Scientist: The target is an Fe-S-cluster-containing dehydrogenase component from Bacillota, possibly just one domain: MPKVLKTQEMERCIGCYSCMQACAREVFKTFSLQYAAIRIKTRGGLQSKMTADICRACSNPPCSESCPFGALTPRRGGGVKFTPSKCNGCESCIQACPIGYIKLNPATGKIIMCLHCGICADYCPHEIIKLVEVKENA

The starting design is a 65-residue minibinder: SQEMKRMVREMYERMHAMMSRMNDEFMRKVRKLSGEERERLAREYSREMMRMIRMHEMMLEYLQQ

Predicted structure:
Amino acid sequence: MPKVLKTQEMERCIGCYSCMQACAREVFKTFSLQYAAIRIKTRGGLQSKMTADICRACSNPPCSESCPFGALTPRRGGGVKFTPSKCNGCESCIQACPIGYIKLNPATGKIIMCLHCGICADYCPHEIIKLVEVKENA
Amino acid sequence: SQEMKRMVREMYERMHAMMSRMNDEFMRKVRKLSGEERERLAREYSREMMRMIRMHEMMLEYLQQ
């Protein structure tokens, strides 16, 4: 069953950043938050308006269509599968993403892309981040 | 030097393990709290962990040179 990452009730976020920490530490074996595929940001200064930048799991992902090297291929249920060995950092996908989610990681020269693994959701104390099943019927 | 990199790599691995334990312990504690206590714990945790993350990033950058 395909699952995608979603956020809800962001006003309940307490700014602990455990979601970003879990992503970086479990996927990349580092606590450097520049590796995290989910990004929690404040919009109103200190802890007053938190937002989450996540891949929106497009059903027809423009980033995949723009990648000339096959590093981003459509994922069943939405979003993309990312093959880092095929990524050369050309940034075509960054320009193609309609919400500006995709960033280049300067430490690797490759993009950062959510794998929809759900580890960040396991580390949210308010269940603001969830891995949800996608209905395939249109 | 190679000796220095071995020392930094060992410190890096030990800090990673400690920070992982801190993160897991925070999650255990914070899920049992609510209201002001939860908010206070989250702020204290975030402040301490961000300081440690900055140190850990410096070690990683050194090791990648």
């Amino acid at each position: 069953m395909p699952k995608v990452l979603k956020t809800q009730e962001m006003e309940r976020c307490i700014g602990c950043y455990s979601c970003m920490q879990a992503c970086a530490r479990e996927v990349f074996k580092t606590f450097s938050l520049q590796y995290a595929a989910i990004r929690i940001k404040t919009r109103g200064g200190l802890q007053s308006k938190m937002t989450a930048d996540i891949c929106r799991a497009c059903s027809n992902p423009p980033c995949s269509e723009s990648c000339p090297f096959g590093a981003l291929t459509p994922r069943r249920g939405g979003g993309v599968k990312f093959t880092p060995s095929k990524c050369n950092g050309c940034e075509s996908c960054i320009q193609a993403c309609p919400i500006g989610y995709i960033k280049l990681n300067p430490a690797t020269g490759k993009i950062i892309m959510c794998l929809h693994c759900g580890i960040c959701a396991d580390y949210c104390p308010h269940e603001i981040i969830k891995l949800v099943e996608v209905k395939e019927n249109a | 030097s190679q000796e220095m990199k071995r020392m930094v790599r060992e410190m890096y691995e030990r800090m990673h393990a400690m920070m992982s334990r801190m993160n897991d312990e925070f999650m255990r504690k914070v899920r049992k709290l609510s209201g002001e206590e939860r908010e206070r714990l989250a702020r204290e945790y975030s402040r301490e962990m961000m300081r440690m993350i900055r140190m850990h990033e410096m070690m990683l950058e050194y090791l990648q040179q």

What is the site like?

Colleague: Two binder helices lie across the target's helices and loops. The first covers target F31, Y123 and P125 and forms a salt bridge with R25. The second runs past target I14, C16, Q21, S32 and L33. All structures and outcomes here are computed predictions, with no experimental check.

Scientist: What does M to F at position 27 of the binder do?

Colleague: The modelled interaction gets weaker than in the parent, meaning the best design so far. In the first helix, M27 rests against target Y123 and P125. A rigid ring may fit there less easily than flexible methionine, but the mutant cannot be placed reliably.

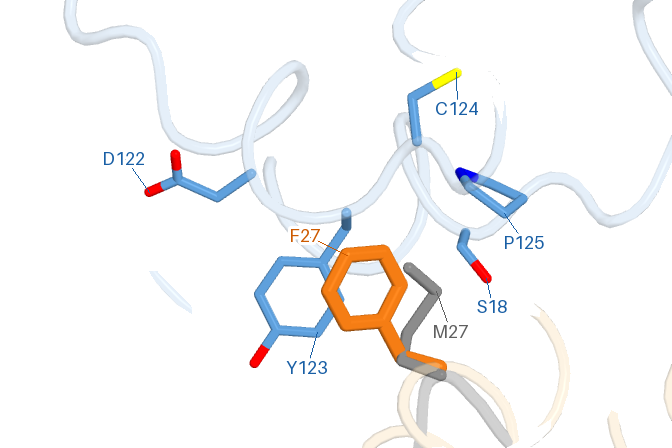
M to F at position 27, overlaid on the parent's pose near target Y123 and P125, with the old side chain gray, the new orange and target residues blue. Here and below, any dashes link polar atoms that lie close in one sampled model; the description keeps to bonds found in a majority of the models.

Scientist: And M to F at position 27 with Y to L at position 45?

Colleague: Again the modelled interaction weakens. Y45, in the second helix, hydrogen-bonds to target Q21, which leucine's side chain cannot do. The pose is uncertain, though, and F27 is unfavorable alone, so leucine's share is unknown.

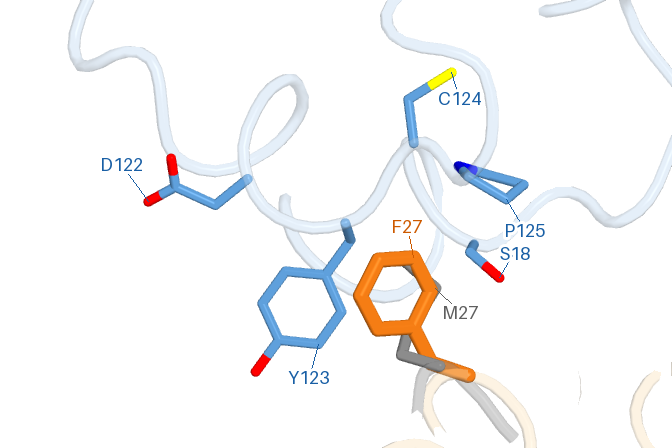
M to F at position 27 in the double mutant, near target Y123 and P125.

Scientist: How about Y to M at position 12 with R to D at position 43?

Colleague: That gives a weaker modelled interaction, with no dependable pose. Methionine lacks the hydroxyl with which Y12 can bond to target T30. R43 only grazes target Q47, but aspartate reverses its charge. Either change could matter.

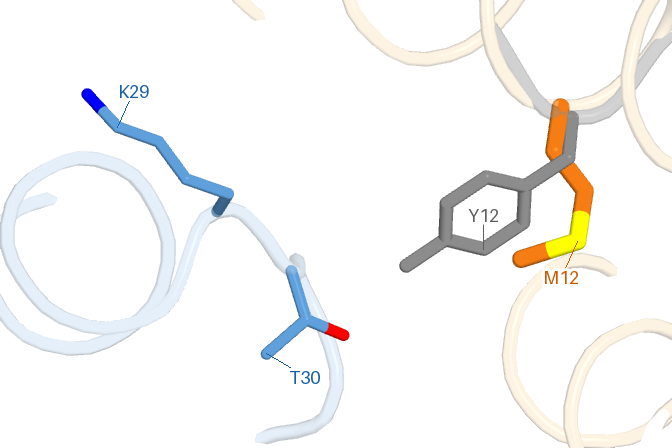
Y to M at position 12, overlaid on the parent's pose near target K29 and T30.

Scientist: What happens with A to L at position 42?

Colleague: The modelled interaction loses strength. A42, in the second helix, sits against target I14. Leucine may be too bulky for that gap, although its own contacts are unresolved.

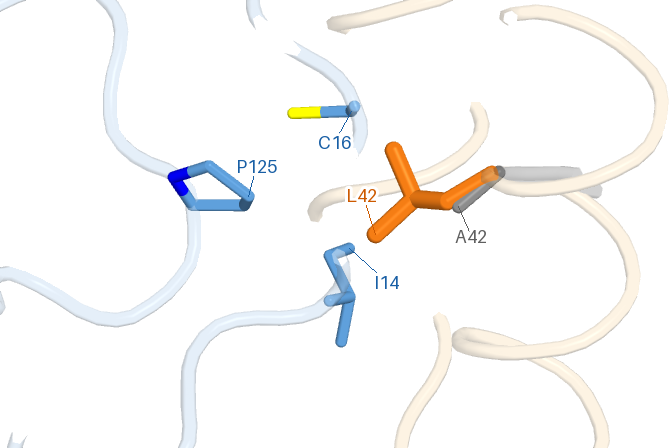
A to L at position 42, overlaid on the parent's pose near target I14, C16 and P125.

Scientist: And E to K at position 57?

Colleague: It weakens the modelled interaction, so the starting design remains the parent. E57 hydrogen-bonds to target S32 and the backbone of L33. Lysine cannot accept hydrogen bonds as a carboxylate does, which may be why no clear arrangement emerges.

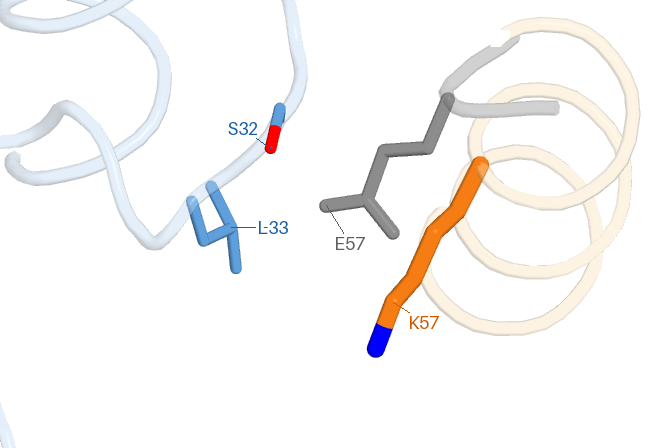
E to K at position 57, beside target S32 and L33.

Scientist: What about S to A at position 20 with L to E at position 60?

Colleague: The modelled interaction gets much stronger, and this mutant becomes the parent. Like serine, A20 touches target F31 and bonds through its backbone to target R25. L60 hardly reaches target T30 and Y35, whereas E60 hydrogen-bonds to T30. That bond and alanine's preference for helices may both help, but their effects cannot be separated. The gain comes despite lost hydrogen bonds from binder Y12, N23 and E57 to target T30, Q21 and the L33 backbone, respectively.

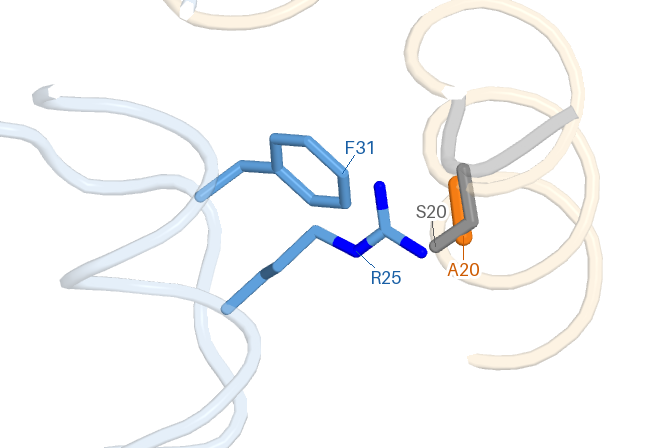
S to A at position 20, beside target R25 and F31.

Scientist: How does Y to T at position 45 with H to I at position 56 fare?

Colleague: The modelled interaction is far weaker. Y45 both packs against and bonds to target Q21, while the shorter threonine makes no lasting contact. Position 56 merely trades a glancing touch on target F31 for one on T30. Losing tyrosine seems the likelier cause, though contacts also shift elsewhere.

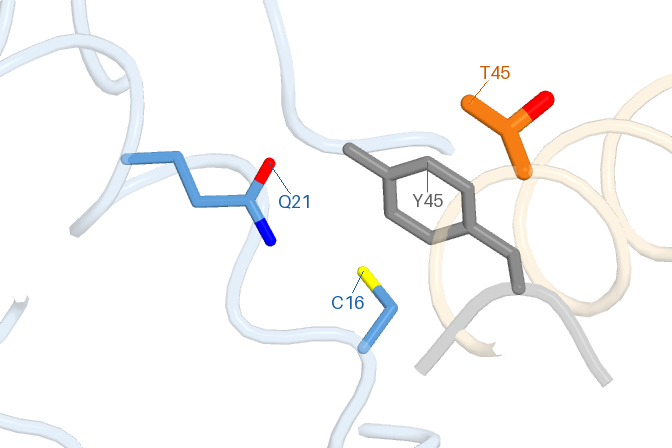
Y to T at position 45, near target C16 and Q21.

Scientist: And A to V at position 20 with D to E at position 24?

Colleague: Together they greatly weaken the modelled interaction and leave the placement uncertain. In the first helix, D24 makes the salt bridge to target R25 and a hydrogen bond to target Y123. Glutamate keeps the charge but may overreach, while branched valine may crowd target F31.

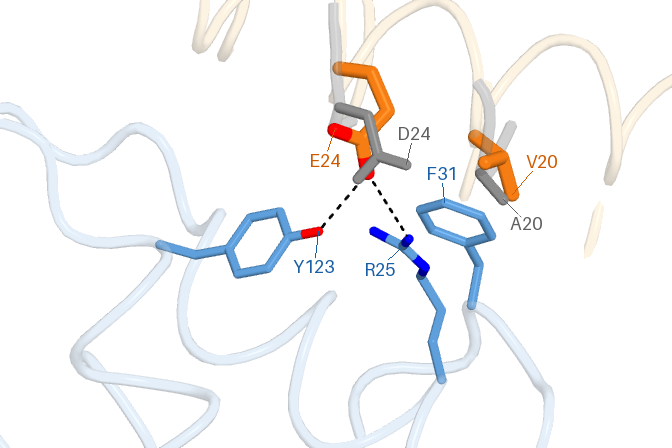
A to V at position 20 and D to E at position 24, near target R25, F31 and Y123.

Scientist: What of M to V at position 49 with E to M at position 57?

Colleague: A much weaker modelled interaction results, without a trustworthy pose. Valine may fall short of target F31, which M49 reaches from the second helix, and methionine is a poor replacement for E57 as a hydrogen-bond partner to target S32.

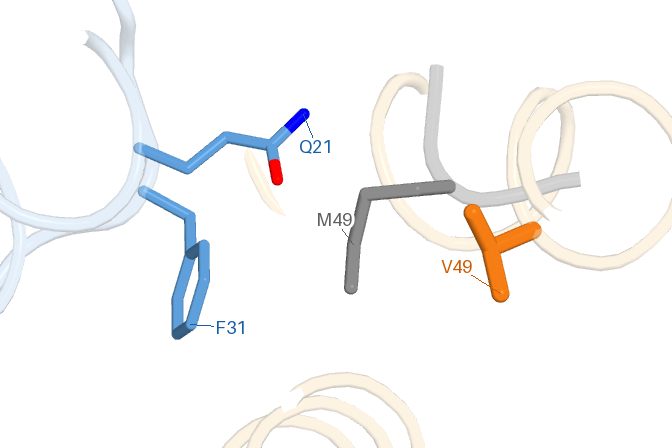
M to V at position 49, overlaid on the parent's pose near target Q21 and F31.

Scientist: And R to K at position 38 with E to A at position 60?

Colleague: The modelled interaction weakens sharply. Lysine keeps arginine's bond to the backbone of target P125, but loses the bond to H126 and the packing against I14. At the other end of the second helix, alanine gives up the bond to target T30. Both losses could contribute.

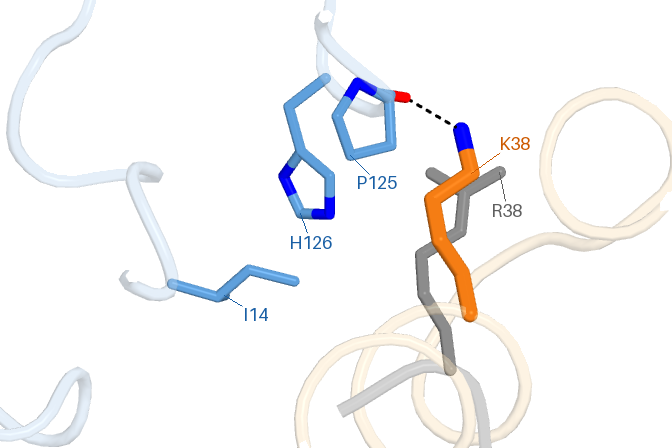
R to K at position 38, near target I14, P125 and H126.

Scientist: What follows from A to W at position 20 with Y to S at position 45?

Colleague: The modelled interaction becomes far weaker, and the binder has no clear placement. Tryptophan probably overfills alanine's space beside target F31, while serine removes the ring lying against target Q21.

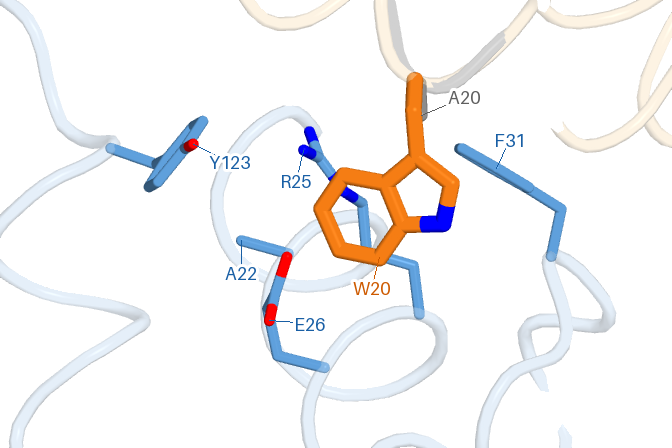
A to W at position 20, overlaid on the parent's pose near target A22, R25 and F31.

Scientist: How about A to V at position 42?

Colleague: It makes the modelled interaction much weaker. Valine still touches target I14 and also reaches P125. Elsewhere, binder A20 loses its bond to target R25, and binder N23 and F26 lose packing against target R25 and S18, respectively. Since leucine also does poorly here, extra bulk may disturb how the helices sit.

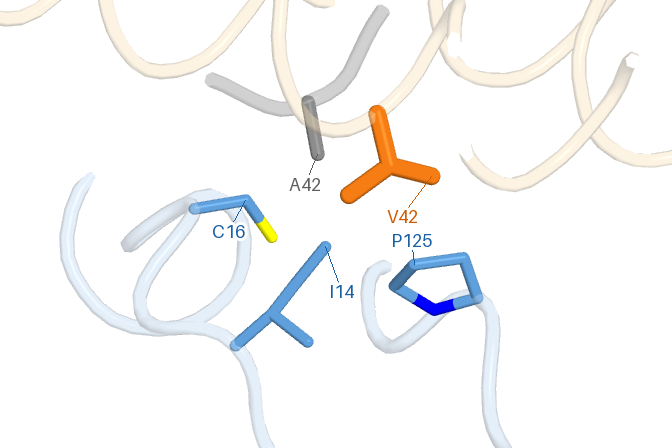
A to V at position 42, near target I14, C16 and P125.

Scientist: And D to Q at position 24 with I to M at position 53?

Colleague: The modelled interaction drops steeply in strength. Neutral glutamine cannot form the salt bridge with target R25, and methionine may not match isoleucine's fit against target F31 and L33. With the pose unresolved, both explanations are tentative.

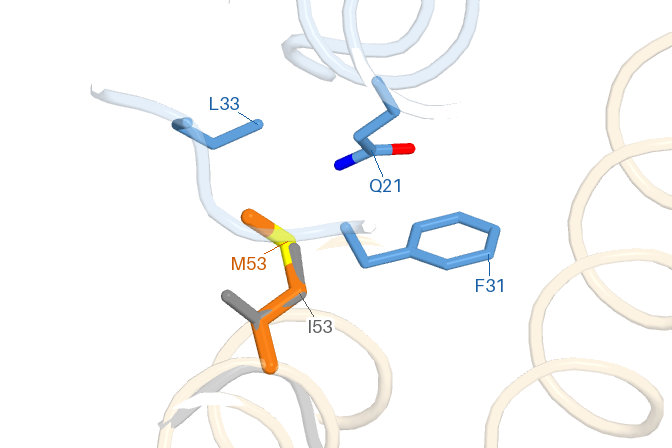
I to M at position 53, overlaid on the parent's pose near target Q21, F31 and L33.

Scientist: What about A to Q at position 20 with E to N at position 60?

Colleague: This pair leaves the modelled interaction much weaker, with no reliable arrangement. Glutamine may need more room than there is beside target F31, and shorter, uncharged asparagine may miss target T30.

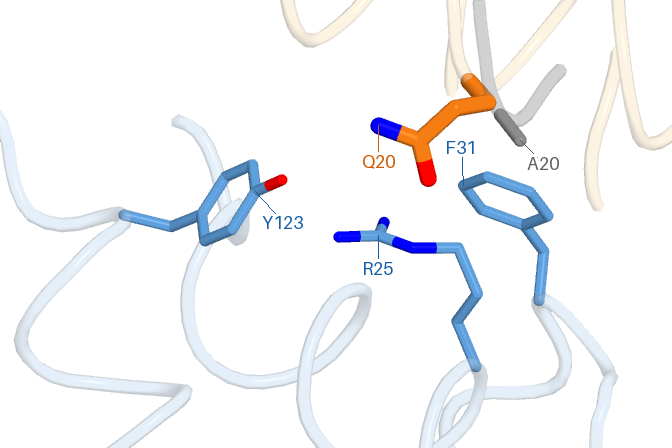
A to Q at position 20, near target R25, F31 and Y123.

Scientist: And E to S at position 57?

Colleague: The modelled interaction is greatly weakened. E57 lies against target S32 and bonds to it. Serine's contacts are unclear, but it may be too short. Alongside the lysine result, this suggests that polarity alone is insufficient.

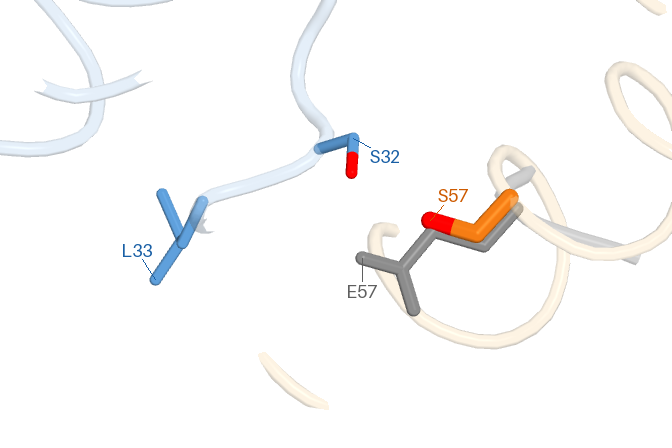
E to S at position 57, overlaid on the parent's pose near target S32 and L33.

Scientist: What does H to Y at position 16 do?

Colleague: It strengthens the modelled interaction and joins A20 and E60 in the parent. From the first helix, histidine touches target T30 and F31 and bonds to the K29 backbone. Tyrosine keeps that packing, extends it to K29 and bonds to the target's R25 backbone instead. The larger ring may cover this loop better. Binder H56 also gains bonds to target T30 and the F31 backbone, though binder A20 and N23 lose some contact with target R25.

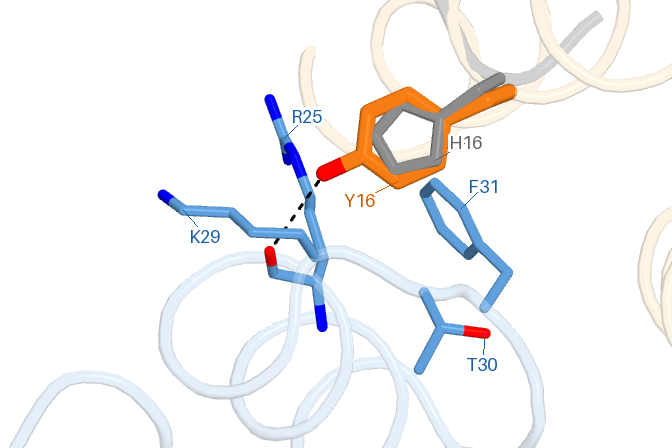
H to Y at position 16, near target R25, K29, T30 and F31.

Scientist: And Y to F at position 16 with N to H at position 23?

Colleague: The modelled interaction grows stronger, and both substitutions are kept. Without the hydroxyl, F16 loses the backbone bond but lies against target R25, K29, T30 and F31. H23, on the same helix, keeps asparagine's bonds to target S18 and R25 and its packing against F31 and Y123. It adds a bond to the target's S18 backbone and nestles against S18, Q21 and A22, while binder F26 loses touch with S18. Histidine may fill this hollow better, but neither substitution can be credited alone.

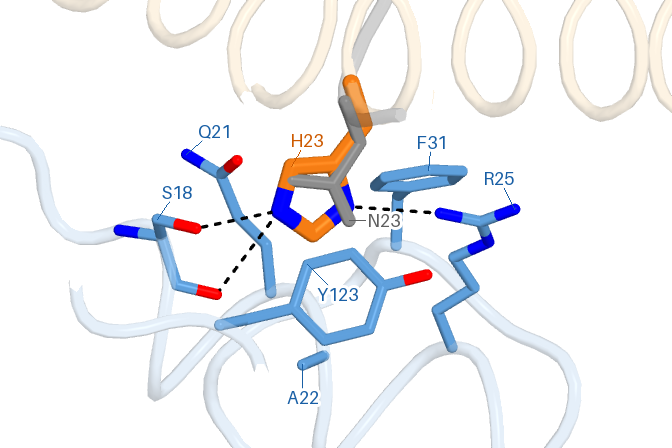
N to H at position 23, among target S18, Q21, A22, R25, F31 and Y123.

Scientist: Which design is best overall?

Colleague: That last mutant, whose modelled interaction is much stronger than the starting design's. It carries F16, A20, H23 and E60: SQEMKRMVREMYERMFAMMARMHDEFMRKVRKLSGEERERLAREYSREMMRMIRMHEMMEEYLQQ

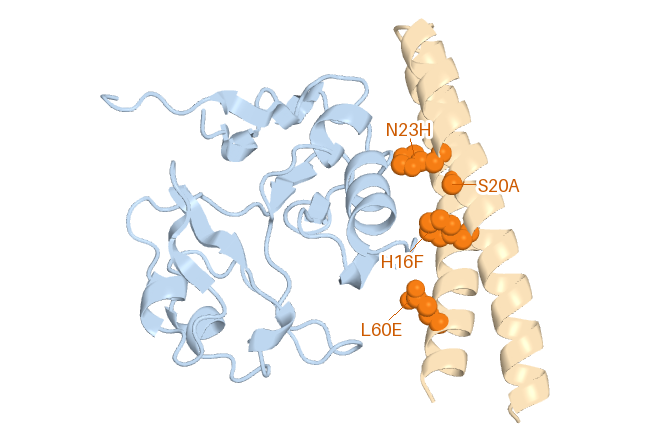
The final complex, with the target pale blue, the binder pale orange and side chains that differ from the start as orange spheres.

Scientist: So what does this target want from a binder?

Colleague: On the first helix, the predictions favor a six-membered aromatic ring at 16 against the target's K29 to F31 loop, a small residue at 20, and a hydrogen-bonding ring at 23 near target S18 and R25. They also favor keeping aspartate at 24 opposite target R25 and flexible methionine at 27 over target Y123 and P125.

On the second helix, they favor arginine at 38 by target H126, alanine at 42 against target I14, tyrosine at 45 on target Q21, isoleucine at 53 by target F31 and L33, and glutamates at 57 and 60 facing the target's T30 to L33 stretch.

Single substitutions give the clearest things to avoid: more bulk at 42, phenylalanine at 27, and lysine or serine at 57. Enlarging position 20, shrinking 45 and replacing D24 also look unfavorable, but like most of these preferences, they rest on paired substitutions and are less certain.